# Side-chain variants of a minibinder against ATP synthase subunit delta

The largely helical site on Schleiferilactobacillus ATP synthase subunit delta posed a mixed chemical problem: a binder had to cover alanine, leucine and methionine side chains while accommodating the tyrosines and charged groups around them.

Target sequence: MAKLDRSTVGTRYASALLALAKERGNAAETLTELQALAQVFADQPDLGQILTDNRLSLLEKQPILENLKKPFSAQTQTLLQMVFDYKRMVDMPDIVKAYEHLYDADQGIIEAHVTSVVALTADQQQALSAALAKRFGAKTVHLHLHQDPALIGGVTVRVHDVVLDGSIVRRLADIKAALTAEA

Starting 63-residue binder: SFNYDPKSDPEYQRLAKVLEERREEWKAEAGDEEGLELYEELFEDFMEFLRNLYTEEKAAAAQ

Folding the sequences together gives this model.
Amino acid sequence: MAKLDRSTVGTRYASALLALAKERGNAAETLTELQALAQVFADQPDLGQILTDNRLSLLEKQPILENLKKPFSAQTQTLLQMVFDYKRMVDMPDIVKAYEHLYDADQGIIEAHVTSVVALTADQQQALSAALAKRFGAKTVHLHLHQDPALIGGVTVRVHDVVLDGSIVRRLADIKAALTAEA
Amino acid sequence: SFNYDPKSDPEYQRLAKVLEERREEWKAEAGDEEGLELYEELFEDFMEFLRNLYTEEKAAAAQ
């Protein structure tokens, strides 16, 4: 049984927000504003909790909320007001993270973290990207490359919480040269 | 005075239909009765967000 938790709450709001933003044609602009908003919460780590709990009165919270809203579009200001009213402001960073993830998936983009014993050539990177795109049903794969000479198995790939070991990676693409180049 | 009802606006109705389809997808993902209840609460929260947004935009356009 899957429990609904704060990450699930964020995903549900983000899914609805993405549906709205796609219908309105502003999904990319919405992402940009949400990323700026997430930076404000990162710079002020207590902000979500302060606006959510009863530490401050409503009168004390109002100017904080208005200052937070100022740089954003009417859509984002309305979102901020709703999240504040329903006492979910502490969840705002999770909502942003979920929107980023859903936006990338909707655009057919996946982020893949590749750790290999030796550097992959450009041809190997292209082959790996194509194989990962096919496996995950993506249009575009952004590779994040790291080297670890001590890596057992020659290569690993991580996409979100899925880890592909060297045997799986070898099956996916013509990257055997990268897997065996150390030899 | 400003008398506007989002639920009677064809443009609001079209957006609401898109989000109602999302509602059905999310209900299919609910794992139990508690999950379904939380999901419905979150959906209604977001529908109120949509109503407020559209009302504010229409009020601004009427200025």

All structures and binding outcomes here were predicted by computation, with no experimental measurements behind them. Each candidate was made from the best design so far, the baseline, and compared with it. Residues belong to the binder unless marked as the target's.

## 1. D45K

D45, on helix 2, hydrogen-bonded to target Y13, lay against target Y13 and Y86, and formed a salt bridge with target R88. Lysine made no appreciable difference in silico and was not kept. It preserved the hydrogen bond and the target Y86 contact but put a positive charge near target R88, while F46 lost contact with target L20. The salt bridge thus seemed dispensable.

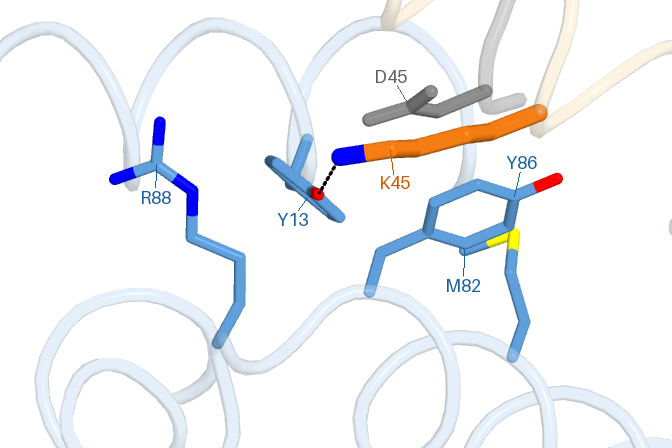
D45K is shown with the old side chain in gray, the new one in orange, and target Y13, M82, Y86 and R88 in blue. Here and below, any dashes link polar atoms that lie close in one sampled model; the description keeps to bonds found in a majority of the models.

## 2. W26Y

On helix 1, W26 rested against target R12, S15 and A16. Tyrosine brought a predicted loss and was dropped. The candidate could not be placed reliably on the target; possibly the smaller ring covered this patch less well.

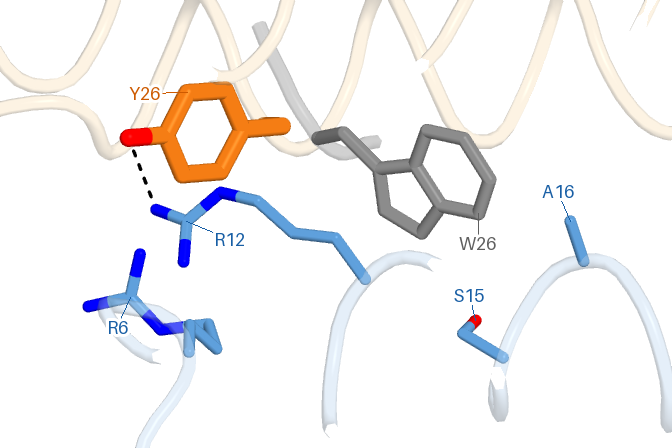
W26Y is shown with target R6, R12, S15 and A16.

## 3. D45E

This mutation lengthened the acid facing target Y13, Y86 and R88 by one methylene. The candidate outperformed the baseline in silico and replaced it. E45 kept the hydrogen bond, the salt bridge and the target Y86 contact, although E56 lost its hydrogen bond to target T78. A longer side chain may have reached these partners more comfortably, which could also have offset lysine's unfavorable charge.

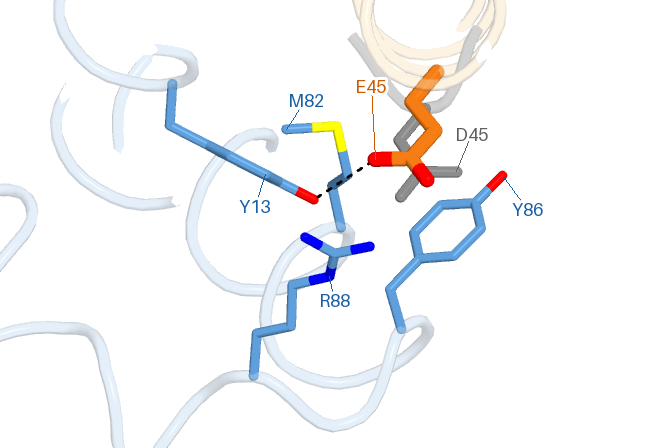
D45E appears beside target Y13, M82, Y86 and R88.

## 4. E56K

E56, late in helix 2, now had no stable partner on the target. Reversing its charge gave a predicted gain, and the mutation was carried forward. K56 leaned on target A74, while L53 lost contact with target R24. Lysine's longer hydrocarbon stem probably suited the nonpolar alanine better than a carboxylate did.

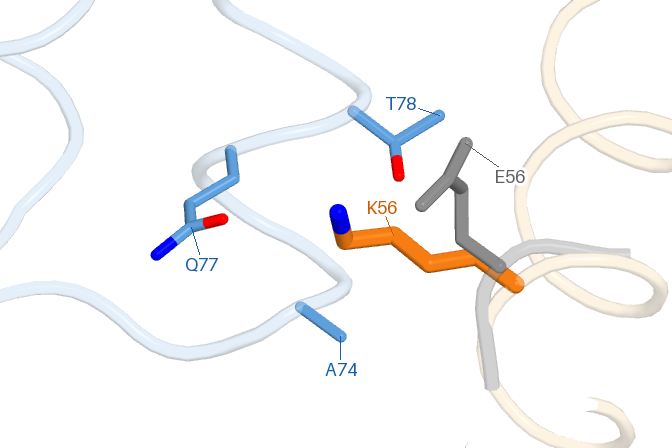
E56K is drawn with target A74, Q77 and T78.

## 5. E29Y

E29, on helix 1, formed a salt bridge with target R12. With tyrosine there, the candidate underperformed badly in silico and was set aside. No dependable binding geometry emerged, but removing the arginine's countercharge was a plausible cause.

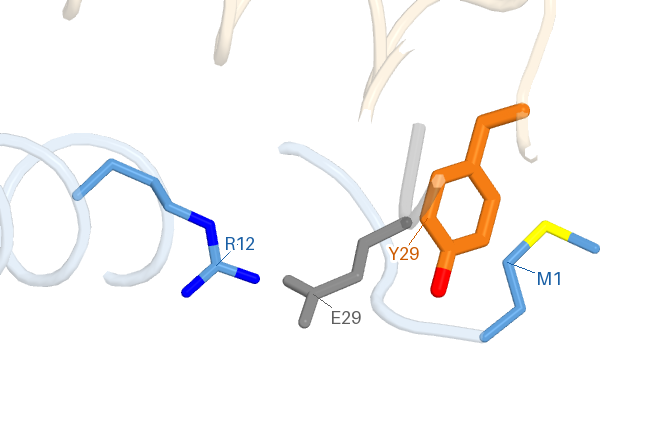
E29Y is overlaid on the baseline pose beside target M1 and R12.

## 6. E11D

The helix 1 residue E11 only grazed target R24. Shortening it to aspartate left the prediction essentially level, so glutamate stayed. D11 made no lasting contact, suggesting that so marginal an interaction had contributed little.

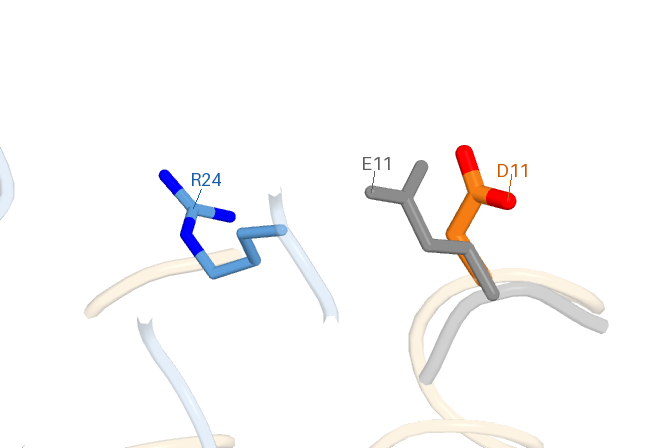
E11D is shown with target R24.

## 7. L19P

L19 sat within helix 1, against target L20. Proline caused a large predicted loss and was rejected. P19 found no stable partner and the binder shifted: L50 met target L20, while R14 and R22 lost their packing against target E23 and A19, respectively. Proline lacks a backbone amide hydrogen and probably distorted the helix, besides removing a hydrophobic contact.

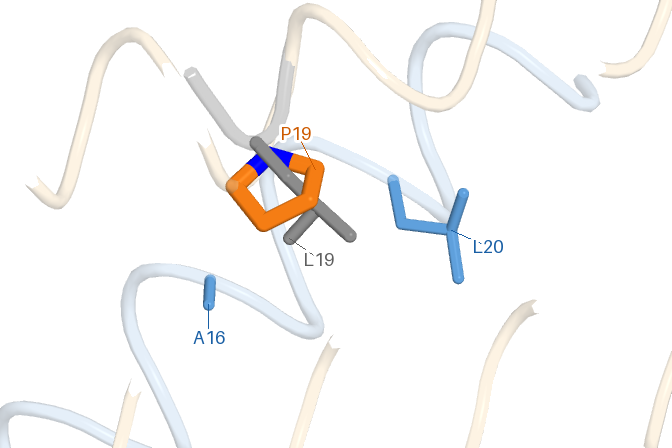
L19P appears with target A16 and L20.

## 8. R22V

R22, on helix 1, lay against target A19. A predicted gain followed its replacement by valine, making this the new baseline. V22 contacted target A16 and W26 gained a hydrogen bond to target S15, though V18 lost contact with target L20. A compact nonpolar group likely matched this alanine-rich surface better than a long charged one.

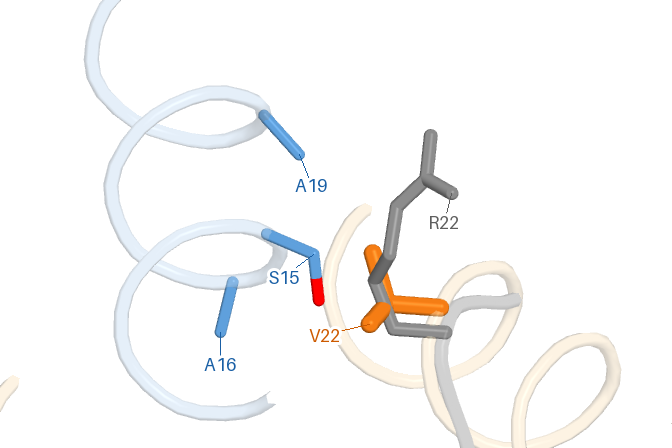
R22V is drawn with target S15, A16 and A19.

## 9. K56F

In this baseline, K56 on helix 2 touched target A74 and hydrogen-bonded to target Q77. Phenylalanine performed about equally in silico, and lysine was retained. F56 kept only the alanine contact, and Y54 stopped packing against target R24. Nonpolar contact, which both side chains offered, appeared to matter more here than positive charge.

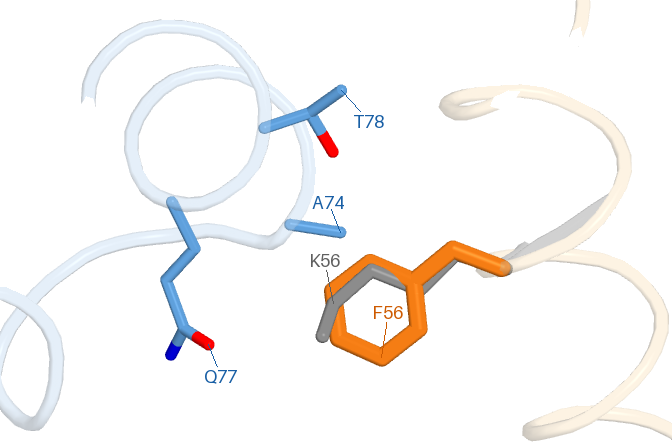
K56F is shown beside target A74, Q77 and T78.

## 10. V18L

V18, on helix 1, fitted against target A19 and E23. The predicted loss with leucine was large, and valine stayed. In a shifted pose, L18 had no consistent contact, V22 left target A16, and Y39 and Y54 lost their hydrogen bonds to target R12 and R24, respectively. The space may have been too tight for the extra carbon.

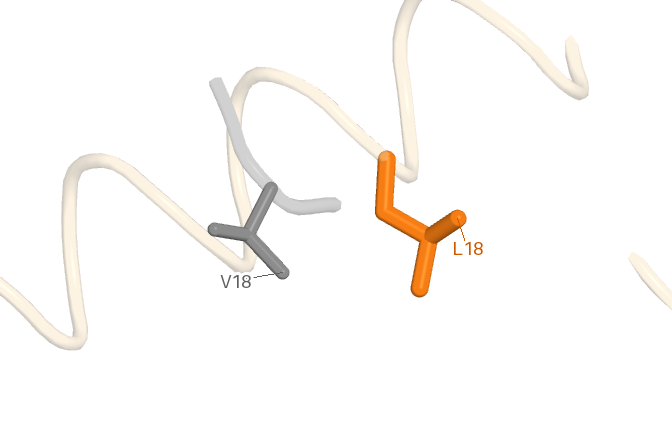
V18L is shown with the old binder overlaid on the new pose.

## 11. D32I

D32, in the loop between the helices, brushed target A2. The isoleucine candidate heavily underperformed the baseline in silico and was discarded. Its placement was uncertain, and so slight an original contact did not explain the result. Aspartate, common in turns, may have supported the loop's shape.

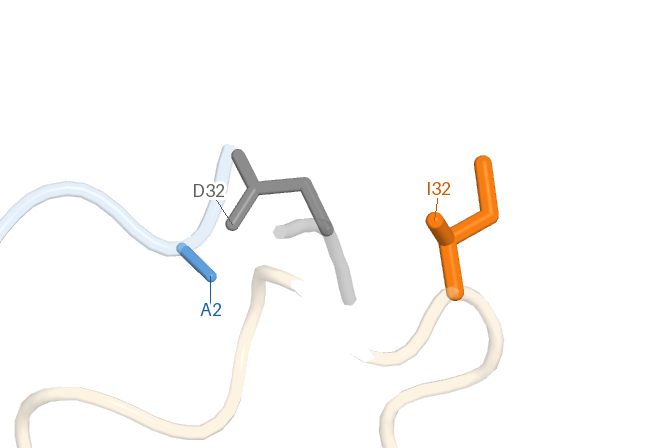
D32I is overlaid on the baseline pose near target A2.

## 12. G35M

G35, on helix 2, had no persistent contact with the target. Methionine produced a large predicted loss and was not adopted. M35 found no partner either, but the binder moved, and packing was lost between R14 and target E23 and between K56 and target A74. The contacts left the cause of this movement unclear.

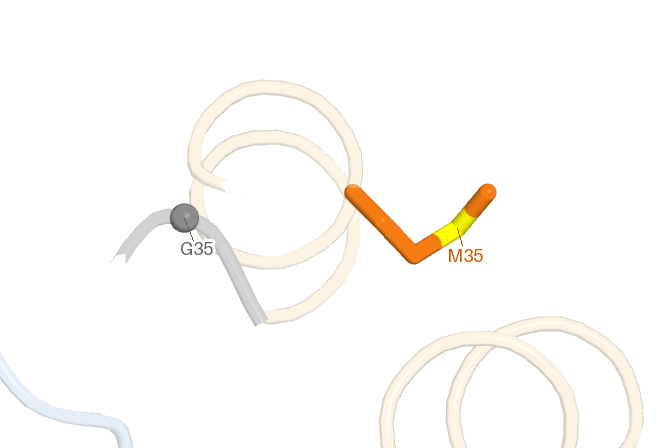
G35M appears with the old binder superimposed on the new pose.

## 13. G35E+Y54L

On helix 2, G35 lacked a stable partner, whereas Y54 lay against target R24 and hydrogen-bonded to it. Together the mutations yielded a predicted gain, and both were carried forward. E35 grazed target L4, L54 only skimmed target R24, and E11 gained a salt bridge with that arginine. Removing the ring may have freed the arginine to pair with E11, but neither mutation was tested alone, so neither could be credited. Position 35 evidently did not require glycine.

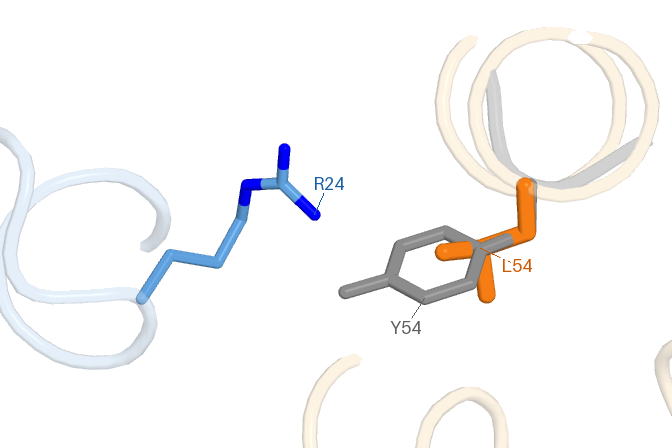
Y54L is drawn with target R24.

## 14. Y39D

Y39, on helix 2, held target R12 through packing and a hydrogen bond. Aspartate led to a steep predicted loss, leaving the baseline in place. No trustworthy pose was obtained. Despite its complementary charge, aspartate probably lacked the reach and surface of the aromatic ring.

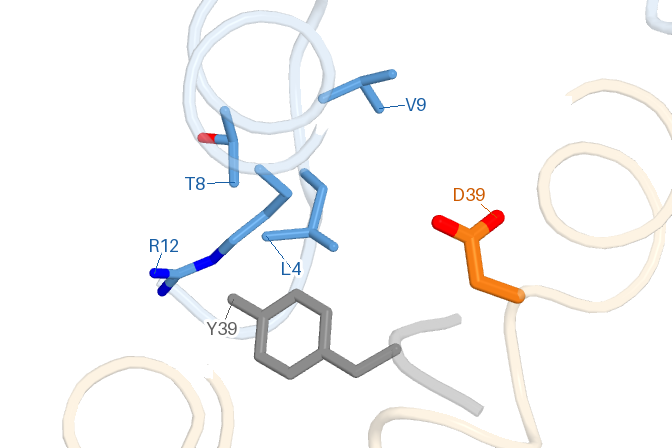
Y39D is overlaid on the baseline pose with target L4, T8, V9 and R12.

## 15. L19Y+E57K

L19 on helix 1 contacted target A16 and L20, while E57 on helix 2 formed a salt bridge with target R24. This candidate underperformed in silico by a wide margin, and neither mutation was kept. Y19 retained leucine's partners and added a hydrogen bond to the backbone of target A16. K57 had no stable contact, however, and E11 also lost its salt bridge to target R24. Disrupted charge pairing was a likely cause, although the tyrosine's bulk could not be excluded.

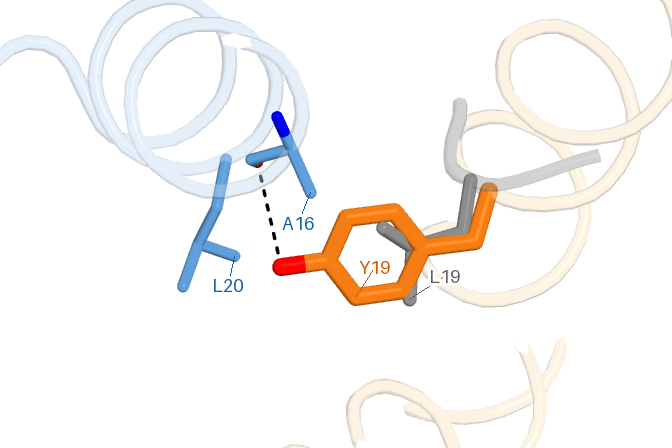
L19Y is shown with target A16 and L20.

## The best design and what the target favored

Candidate 13, carrying R22V+G35E+D45E+Y54L+E56K, was the best overall. It far outperformed the starting design in silico, and its interface was modelled with confidence.

Final sequence: SFNYDPKSDPEYQRLAKVLEEVREEWKAEAGDEEELELYEELFEEFMEFLRNLLTKEKAAAAQ

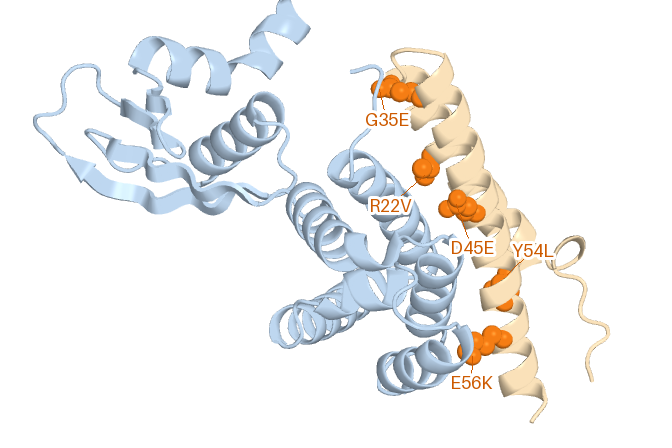
The whole final complex is shown with the target in pale blue, the binder in pale orange, and side chains that differ from the start as orange spheres.

The predictions favored a nonpolar core spanning both binder helices. L15, V18, L19 and V22 covered the surface around target A16, A19 and L20, with compact valines preferred at 18 and 22. L42, F46, F49 and L53, which were never varied, extended this core across target Y13, L17, T78, L79 and M82. Large aromatics were favored at W26 and Y39, beside target R12, and position 56 suited a side chain offering nonpolar surface to target A74.

Around the core, the favored design set acids against the target's arginines: E29 with target R12, E45 with target R88, and E11 and E57 with target R24. R14 paired with target E23, and E48 hydrogen-bonded to target Y86.

The predictions argued against extra bulk at 18, proline at 19, smaller side chains at 26 or 39, and tyrosine in place of E29. They also disfavored L19Y combined with charge reversal at 57, and the hydrophobic replacements tried at 32 and 35, even though those positions had little contact with the target.